Researcher: The target is a methyl-accepting chemotaxis protein from Pseudomonas, possibly a single domain of it: MHIEQLKDIQAYVQRTADDLERVSRNMSGHLAYLQNNSRSNEAQAVSEQIQGLKASVMDLRGVFS

The starting binder is an antibody Fv: VH: QVQLQQPGTELVNPGASLKMSCKTSGYTFTGYNMHWVKQTPGQGLEWIGAINPSSGRASYSQKFKGKATLTTDTSSSTAYMQLSSLTSEDSAVYYCARLLDFGNDYWGQGTSVTVSS VL: QIVLTQSPSSLAVSVGEKVTLSCKSSQSLDYEDGFVSFLAWYQQKSGRSPKLLLHWNSTRVSGVPDRFTGSGSGTDFTLTISSVKAEDLAVYYCQQFRTISPTFGGGTKLEIK

In silico complex, binder last:
Amino acid sequence: MHIEQLKDIQAYVQRTADDLERVSRNMSGHLAYLQNNSRSNEAQAVSEQIQGLKASVMDLRGVFS
Amino acid sequence: QVQLQQPGTELVNPGASLKMSCKTSGYTFTGYNMHWVKQTPGQGLEWIGAINPSSGRASYSQKFKGKATLTTDTSSSTAYMQLSSLTSEDSAVYYCARLLDFGNDYWGQGTSVTVSS
Amino acid sequence: QIVLTQSPSSLAVSVGEKVTLSCKSSQSLDYEDGFVSFLAWYQQKSGRSPKLLLHWNSTRVSGVPDRFTGSGSGTDFTLTISSVKAEDLAVYYCQQFRTISPTFGGGTKLEIK
């Protein structure tokens, strides 16, 4: 594997992590918006899925560190 | 129910390394990131980094790269932070925390580290 | 990197007074139109770990008294204690969680005269 190809993969992984963080942030914000307009005991399951996305962001950012 | 247990105090010599623990109970250890936070005496809180226990991968604040190393032992549901090349600037209280967006944060009691010459 | 600046750094008040603590962010913490914001407030008593009071700017954690209110939007946020009690002696921190790597304000120390 050439050094240039490894740098391209690293950049792609970093952009993917940033995109996934944005998705996670938007899911959190929307869930908070919905909760302020209604009470929901179902928020726990969605909150846990959001944590899974944050964990994936951590993994992607850690691949080359 | 959820508990994060940390040792209370550590006295260490300058130049040494220190590995501190955060033993968890009452939740699925591998399902959540573990965060580490530094508090200088009389100062604010600084995020050090976080680790995904299911993969073992960590991310660090730029300030703490090379200073802190985060690891886990999933068989004992324990997170660890190692601080290297200790100086007086490392004297602080260090917390492990499970931080969530929706109000169910859990913090350890903190480990007070004193680096003395 | 999102920087939070709290003011004042300390203040002393009498029991029953109203207290207003400021947190200013270097970037907007709003979700979309700012109905909710990625901003939390912590209380820390001496020798204790931080305790979450409010999240999403204005949402109180269960068990937190209603004398604690959060307000503001964009980059300017306020924690108000409507009638201070002796047990409110603590340092108060704001925190952003808009990014995976949260940051904290420098804290405001509240003392009771």

How does it sit?

Modeller: All structures and binding changes here are computed, not measured. Numbering is sequential along each chain; H: marks the heavy chain, L: the light chain, and target residues have no prefix.

The Fv lies against a helical surface. CDR-H2 meets M58 and D59, with H:N52 and H:S55 hydrogen bonding to D59. In CDR-H3, H:D101 forms a salt bridge with K54, while H:F102 rests against S28, L31, A32, Q35 and S47. The light chain mainly covers the stretch from E21 to N36.

Researcher: Is the interaction likely to be reinforced by H:A50F with L:F38S?

Modeller: No, it is predicted to be badly undermined. In the parent sequence, the best design so far, H:A50 in CDR-H2 lies against M58 and L:F38 in CDR-L1 against R25. The variant has no reliable pose. A new ring may crowd M58, or serine may leave R25 uncovered, but the effects cannot be separated.

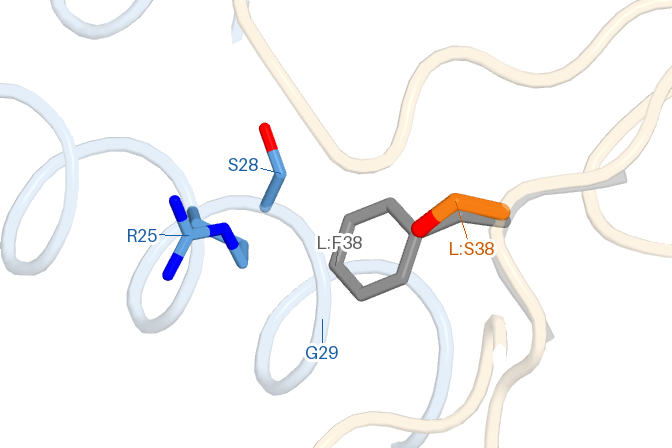
L:F38S laid onto the parent's pose near R25, S28 and G29, with the old side chain gray, the new one orange and target residues blue. Here and below, any dashes link polar atoms that lie close in one sampled model; the discussion ignores those that don't recur across predictions.

Researcher: How does H:R57W alter recognition of the target?

Modeller: Predicted recognition worsens sharply. H:R57 in CDR-H2 lies against D59 and V63, and with tryptophan no dependable pose emerges. A rigid, bulky ring probably suits the acidic D59 less well than a flexible, polar side chain.

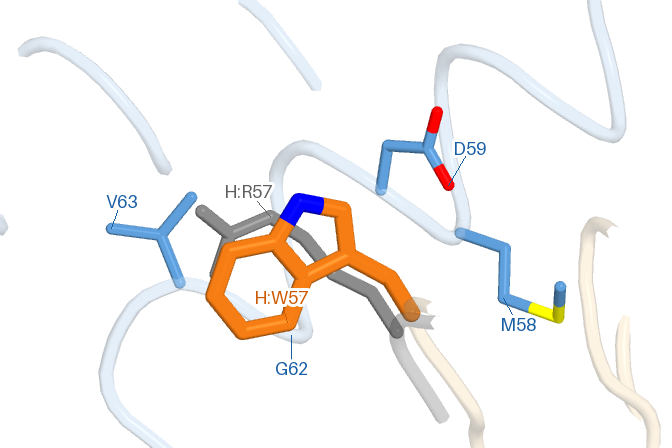
H:R57W with M58, D59, G62 and V63.

Researcher: How would H:L99Y with L:T99S change the interaction?

Modeller: They are expected to weaken it. H:L99 in CDR-H3 only grazes Q51, whereas tyrosine hydrogen bonds to K54. Position L:99 in CDR-L3 brushes E21 either way. H:D101 gains contacts with L31 and S47 but loses its bond to S28, and packing of H:N33 on A55 and H:A50 on M58 disappears. The new bonds apparently do not repay those losses.

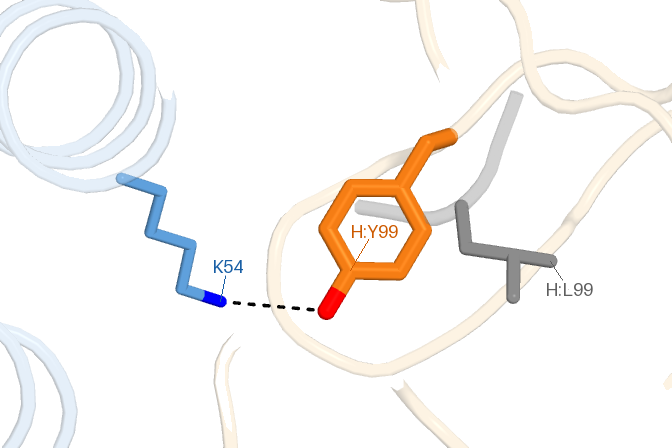
H:L99Y with K54.

Researcher: Is H:Y32G likely to reinforce the interaction?

Modeller: Yes, the prediction is a stronger interaction. The CDR-H1 tyrosine leans on Q51, while glycine just skims Q51 and A55. However, H:N52 now packs against A55. Removing the ring may let the heavy chain settle more comfortably on the helix. H:Y32G joins the parent sequence.

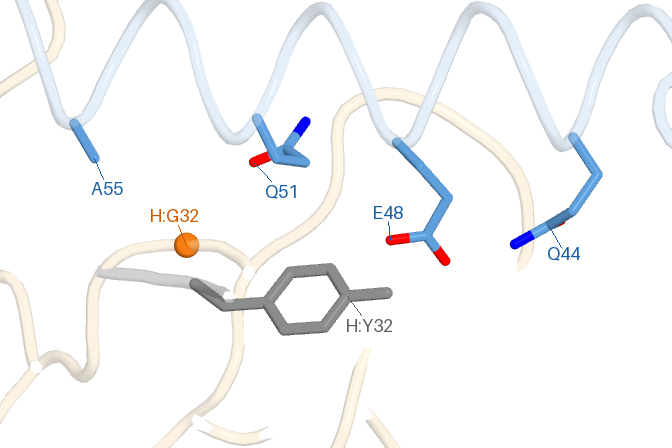
H:Y32G with Q44, E48, Q51 and A55.

Researcher: What does H:S59F do to recognition?

Modeller: Modelled recognition becomes much worse. The small CDR-H2 serine sits against M58, and the phenylalanine variant cannot be placed with confidence. Aromatic rings often pair well with methionine, but this spot may lack the room.

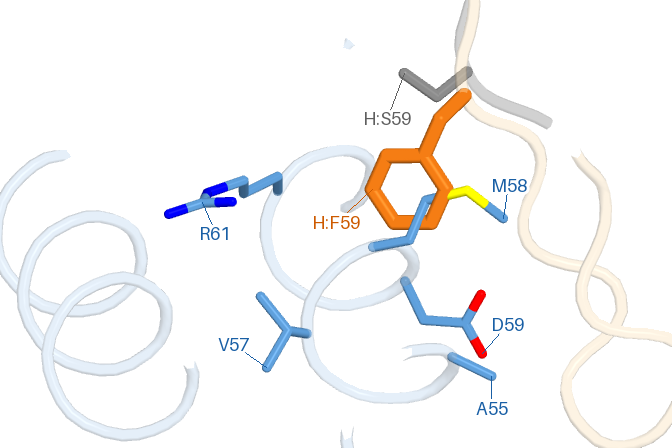
H:S59F laid onto the parent's pose near M58, D59 and R61.

Researcher: How would the neighbouring mutation H:A58I change the interaction?

Modeller: It would weaken it greatly, according to the prediction. H:A58 hardly reaches M58, and isoleucine leaves the pose uncertain. So faint a contact explains little; the larger, branched side chain may distort CDR-H2.

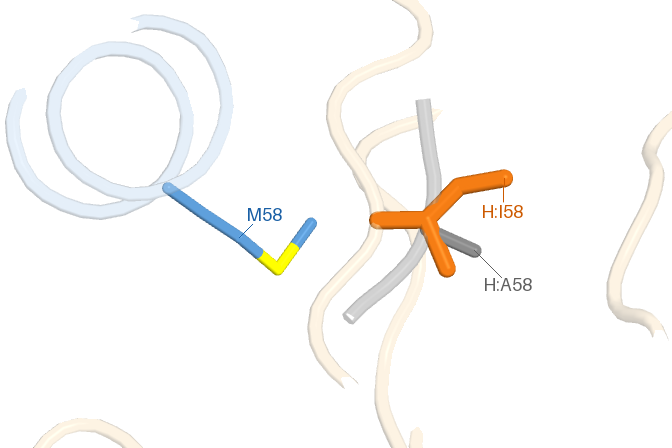
H:A58I laid onto the parent's pose near M58.

Researcher: Are H:N52Y and L:Y31F together likely to reinforce it?

Modeller: No, they are likely to undermine it severely. H:N52 packs against A55 and D59 and hydrogen bonds to D59, while L:Y31 in CDR-L1 covers N26, G29 and H30. This design has no trustworthy pose. Replacing a compact hydrogen bond donor with a ring could be costly, as could losing the hydroxyl at L:31, so neither can be singled out.

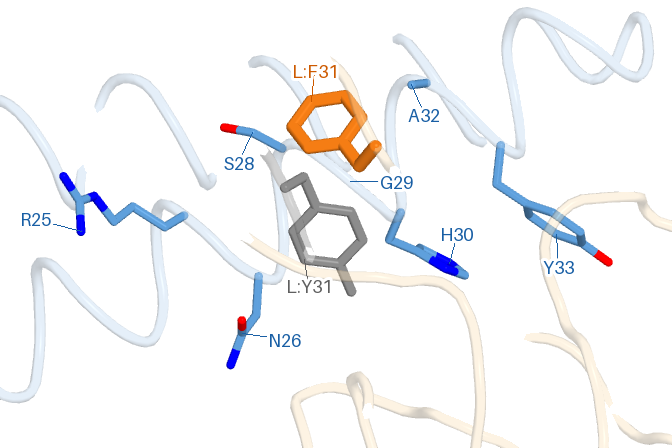
L:Y31F with N26, G29, H30 and neighbouring target residues.

Researcher: How does H:D101E alter recognition?

Modeller: Predicted recognition is about the same. Glutamate keeps the charge, the salt bridge with K54 and the hydrogen bond to S28, but drops aspartate's bond to Q51. H:L100 also leaves Q51, while L:T59 gains a hydrogen bond to N36. The trade seems even, and the parent sequence keeps aspartate.

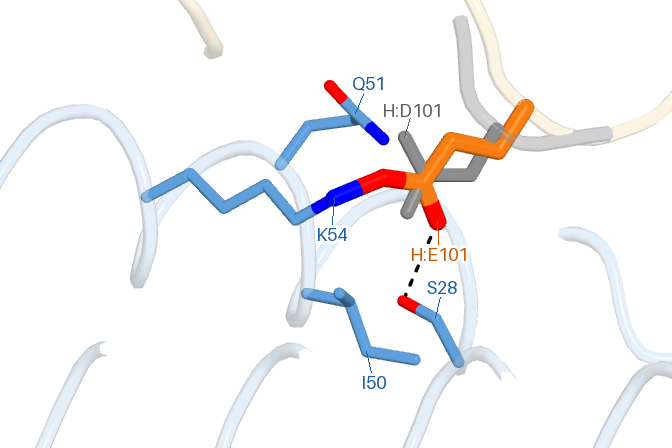
H:D101E with S28, I50, Q51 and K54.

Researcher: How would H:I51V change the interaction?

Modeller: It likely wouldn't change it. Both side chains at this CDR-H2 position make only glancing contact with M58, so trimming one carbon presumably matters little. Isoleucine stays.

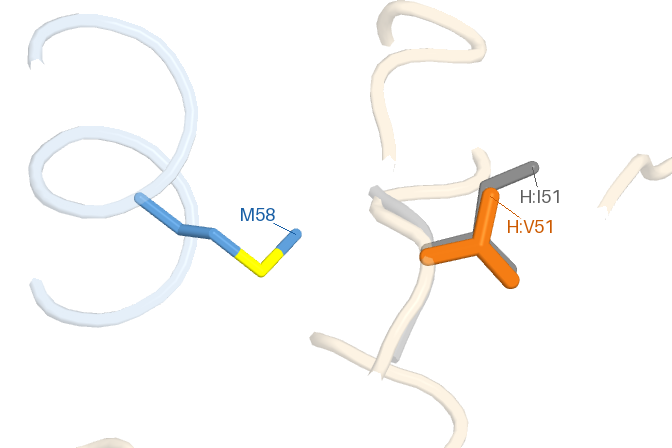
H:I51V with M58.

Researcher: Is the interaction likely to be reinforced by H:R57N with L:Y31K?

Modeller: Yes, it is predicted to be reinforced. H:R57 touches D59 and V63 and bonds to the G62 backbone; asparagine instead packs against D59 and hydrogen bonds to it. Lysine at L:31 retains N26 and G29 and exchanges H30 for R25. H:F102 shifts from S28 and A32 toward S40, A43 and Q44, and L:V36 leaves A32.

Another donor for D59 is chemically attractive, and lysine's flexibility may help it fit, but neither mutation can claim the gain alone. Both enter the parent sequence.

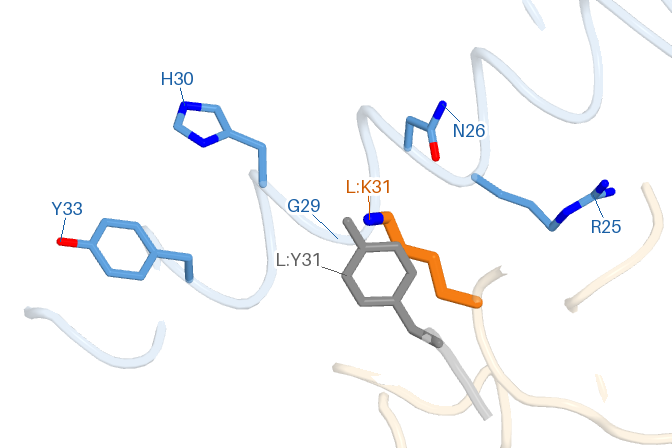
L:Y31K with R25, N26, G29, H30 and Y33.

Researcher: What happens to recognition with H:L99T?

Modeller: It deteriorates sharply in the prediction. Threonine, like leucine, scarcely meets Q51, but H:D101 loses its bond to S28 and H:F102 loses Q44 and S47. This suggests that leucine supports the shape of CDR-H3, which would also fit the rearranged contacts in the design carrying H:L99Y.

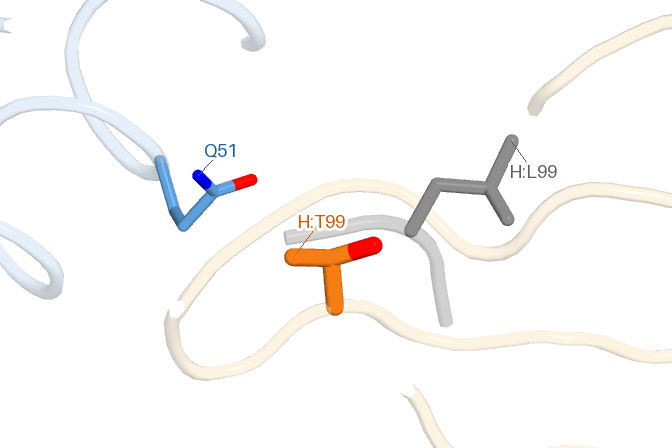
H:L99T with Q51.

Researcher: How would H:S59Y change the interaction?

Modeller: The expected effect is to weaken it. Tyrosine keeps serine's contact with M58 and adds R61, but L:W56 loses a hydrogen bond to S28 and L:I100 loses its packing against E21. As with phenylalanine, a ring here seems hard to accommodate, perhaps shifting the light chain.

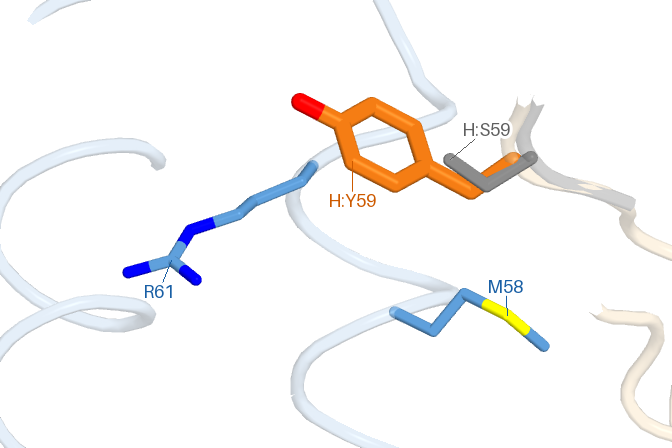
H:S59Y with M58 and R61.

Researcher: Is L:E32D likely to reinforce the interaction?

Modeller: No, it is likely left as is. This CDR-L1 glutamate packs against R22 and forms a salt bridge with R25, whereas the shorter aspartate only just reaches either. The contacts don't explain why that costs so little, though the negative charge does remain near both arginines. Glutamate is retained.

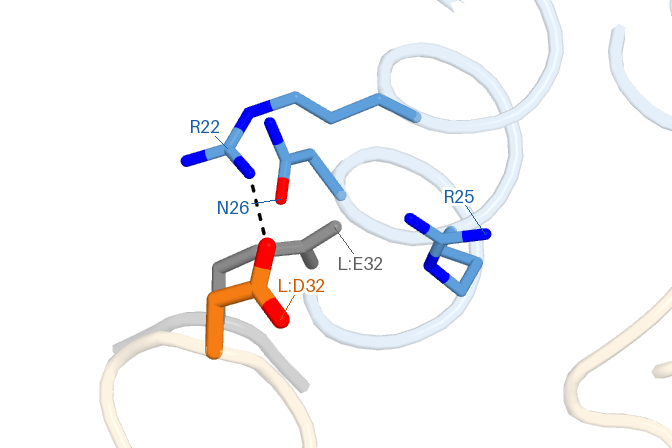
L:E32D with R22, R25 and N26.

Researcher: How does L:K31L alter recognition?

Modeller: Computed recognition is far poorer. Lysine lies along R25, N26 and G29, and leucine yields no convincing pose. This largely polar patch may prefer a long side chain with a polar tip, which lysine and the original tyrosine offer, but leucine and phenylalanine do not.

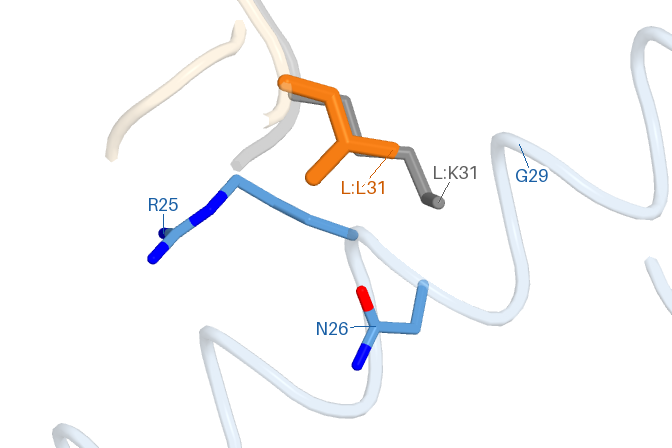
L:K31L laid onto the parent's pose near R25, N26 and G29.

Researcher: How would H:D101E change the interaction in the current parent sequence?

Modeller: Here it is predicted to strengthen it. Both acids bond to S28 and pair with K54, and L:W56 loses its hydrogen bond to S28, so the contacts don't account for the gain. The extra reach may suit the interface now that H:R57N and L:Y31K are present. H:D101E is carried forward.

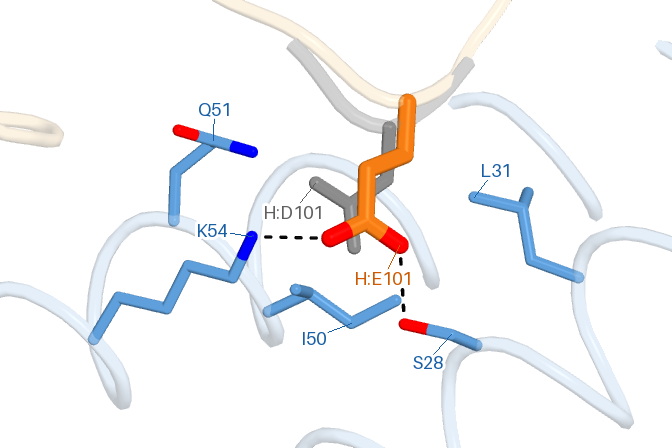
H:D101E with S28, L31, I50, Q51 and K54.

Researcher: Is H:L99D with L:F97Y likely to reinforce the interaction?

Modeller: No, the prediction has it heavily undermined. H:L99 has only slight contact with Q51, as does L:F97 in CDR-L3 with K54, yet the variant has no well-defined pose. A charge replacing leucine could unsettle CDR-H3, though the added hydroxyl at L:97 may contribute too.

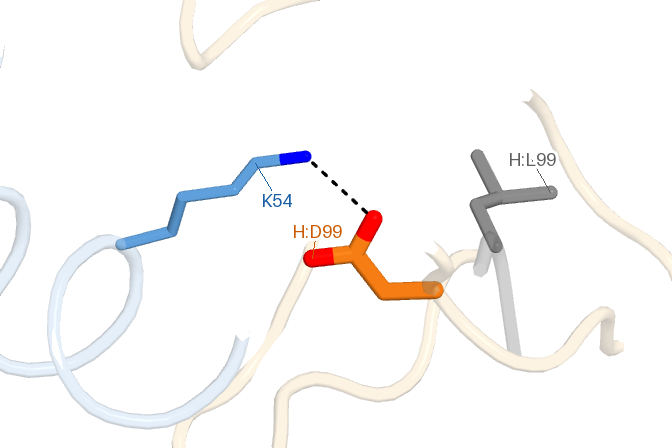
H:L99D with K54.

Researcher: And how does recognition respond to H:L99D with L:K31L?

Modeller: It is modelled as far worse, without a credible pose. This design gives up the leucine near Q51 and the lysine along R25, N26 and G29, which in this parent also hydrogen bonds to N26. L:K31L is already very damaging by itself in the earlier prediction, so aspartate's share is unclear.

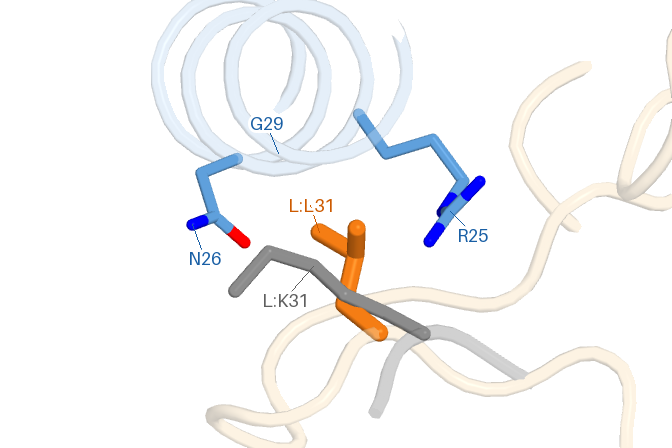
L:K31L with R25, N26 and G29.

Researcher: How would H:A58S change the interaction?

Modeller: It likely wouldn't change it much. Serine, like alanine, only brushes M58. Set beside the isoleucine result, this suggests that small size matters more than polarity here. Alanine stays.

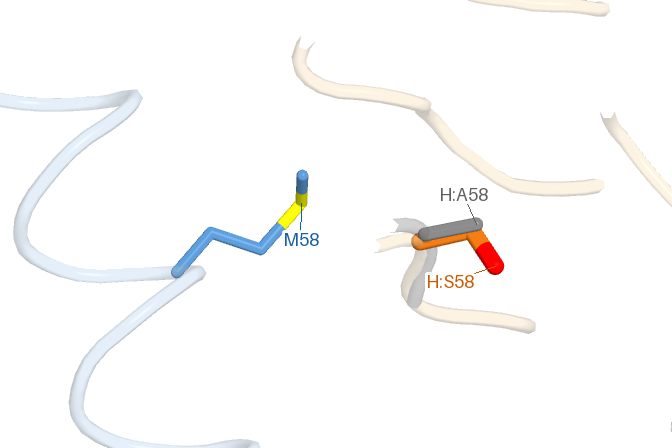
H:A58S with M58.

Researcher: Which design is best overall?

Modeller: The one carrying H:Y32G, H:R57N, H:D101E and L:Y31K: VH: QVQLQQPGTELVNPGASLKMSCKTSGYTFTGGNMHWVKQTPGQGLEWIGAINPSSGNASYSQKFKGKATLTTDTSSSTAYMQLSSLTSEDSAVYYCARLLEFGNDYWGQGTSVTVSS VL: QIVLTQSPSSLAVSVGEKVTLSCKSSQSLDKEDGFVSFLAWYQQKSGRSPKLLLHWNSTRVSGVPDRFTGSGSGTDFTLTISSVKAEDLAVYYCQQFRTISPTFGGGTKLEIK

Its predicted binding is far better than that of the starting design, with moderate confidence in the modelled interface.

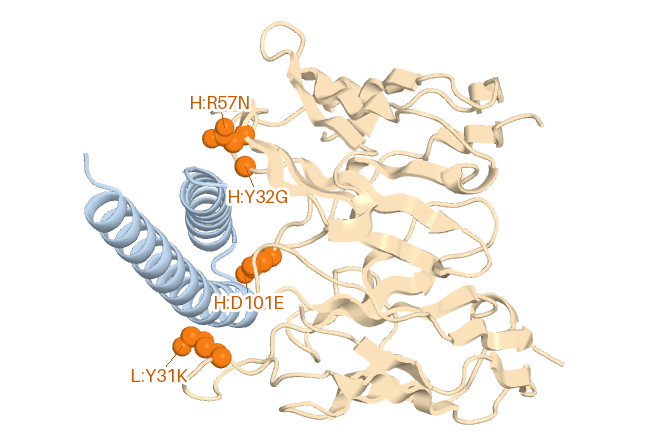
The whole final complex, with the target pale blue, the binder pale orange and side chains that differ from the start shown as orange spheres.

Researcher: What does this target want from a binder?

Modeller: The predictions favor compact hydrogen bond donors around D59, supplied by H:N52, H:S55 and H:N57. Beside M58 they favor small residues, as at H:59, with H:N33 and L:I100 adding packing. Glycine is preferred to tyrosine at H:32, and in the final model the neighbouring H:G31 makes a backbone hydrogen bond with G52.

In CDR-H3, they favor an acid at H:101 to engage K54 and S28, with glutamate ahead in the later background. H:F102 provides a broad aromatic contact spanning L31, Q35 and S40 to S47, although no substitution tests it. On the light chain, the preferred pattern is a long, polar-tipped residue at L:31 beside N26, with either acid at L:32 near R22 and R25.

The predictions argue against aromatic rings at H:57 or H:59, isoleucine at H:58 and leucine at L:31. Rings at H:50 and H:52 are also suspect, though seen only in paired mutations. They favor keeping H:L99, which contributes little direct contact but appears to hold the loop that carries H:E101 and H:F102 against the target.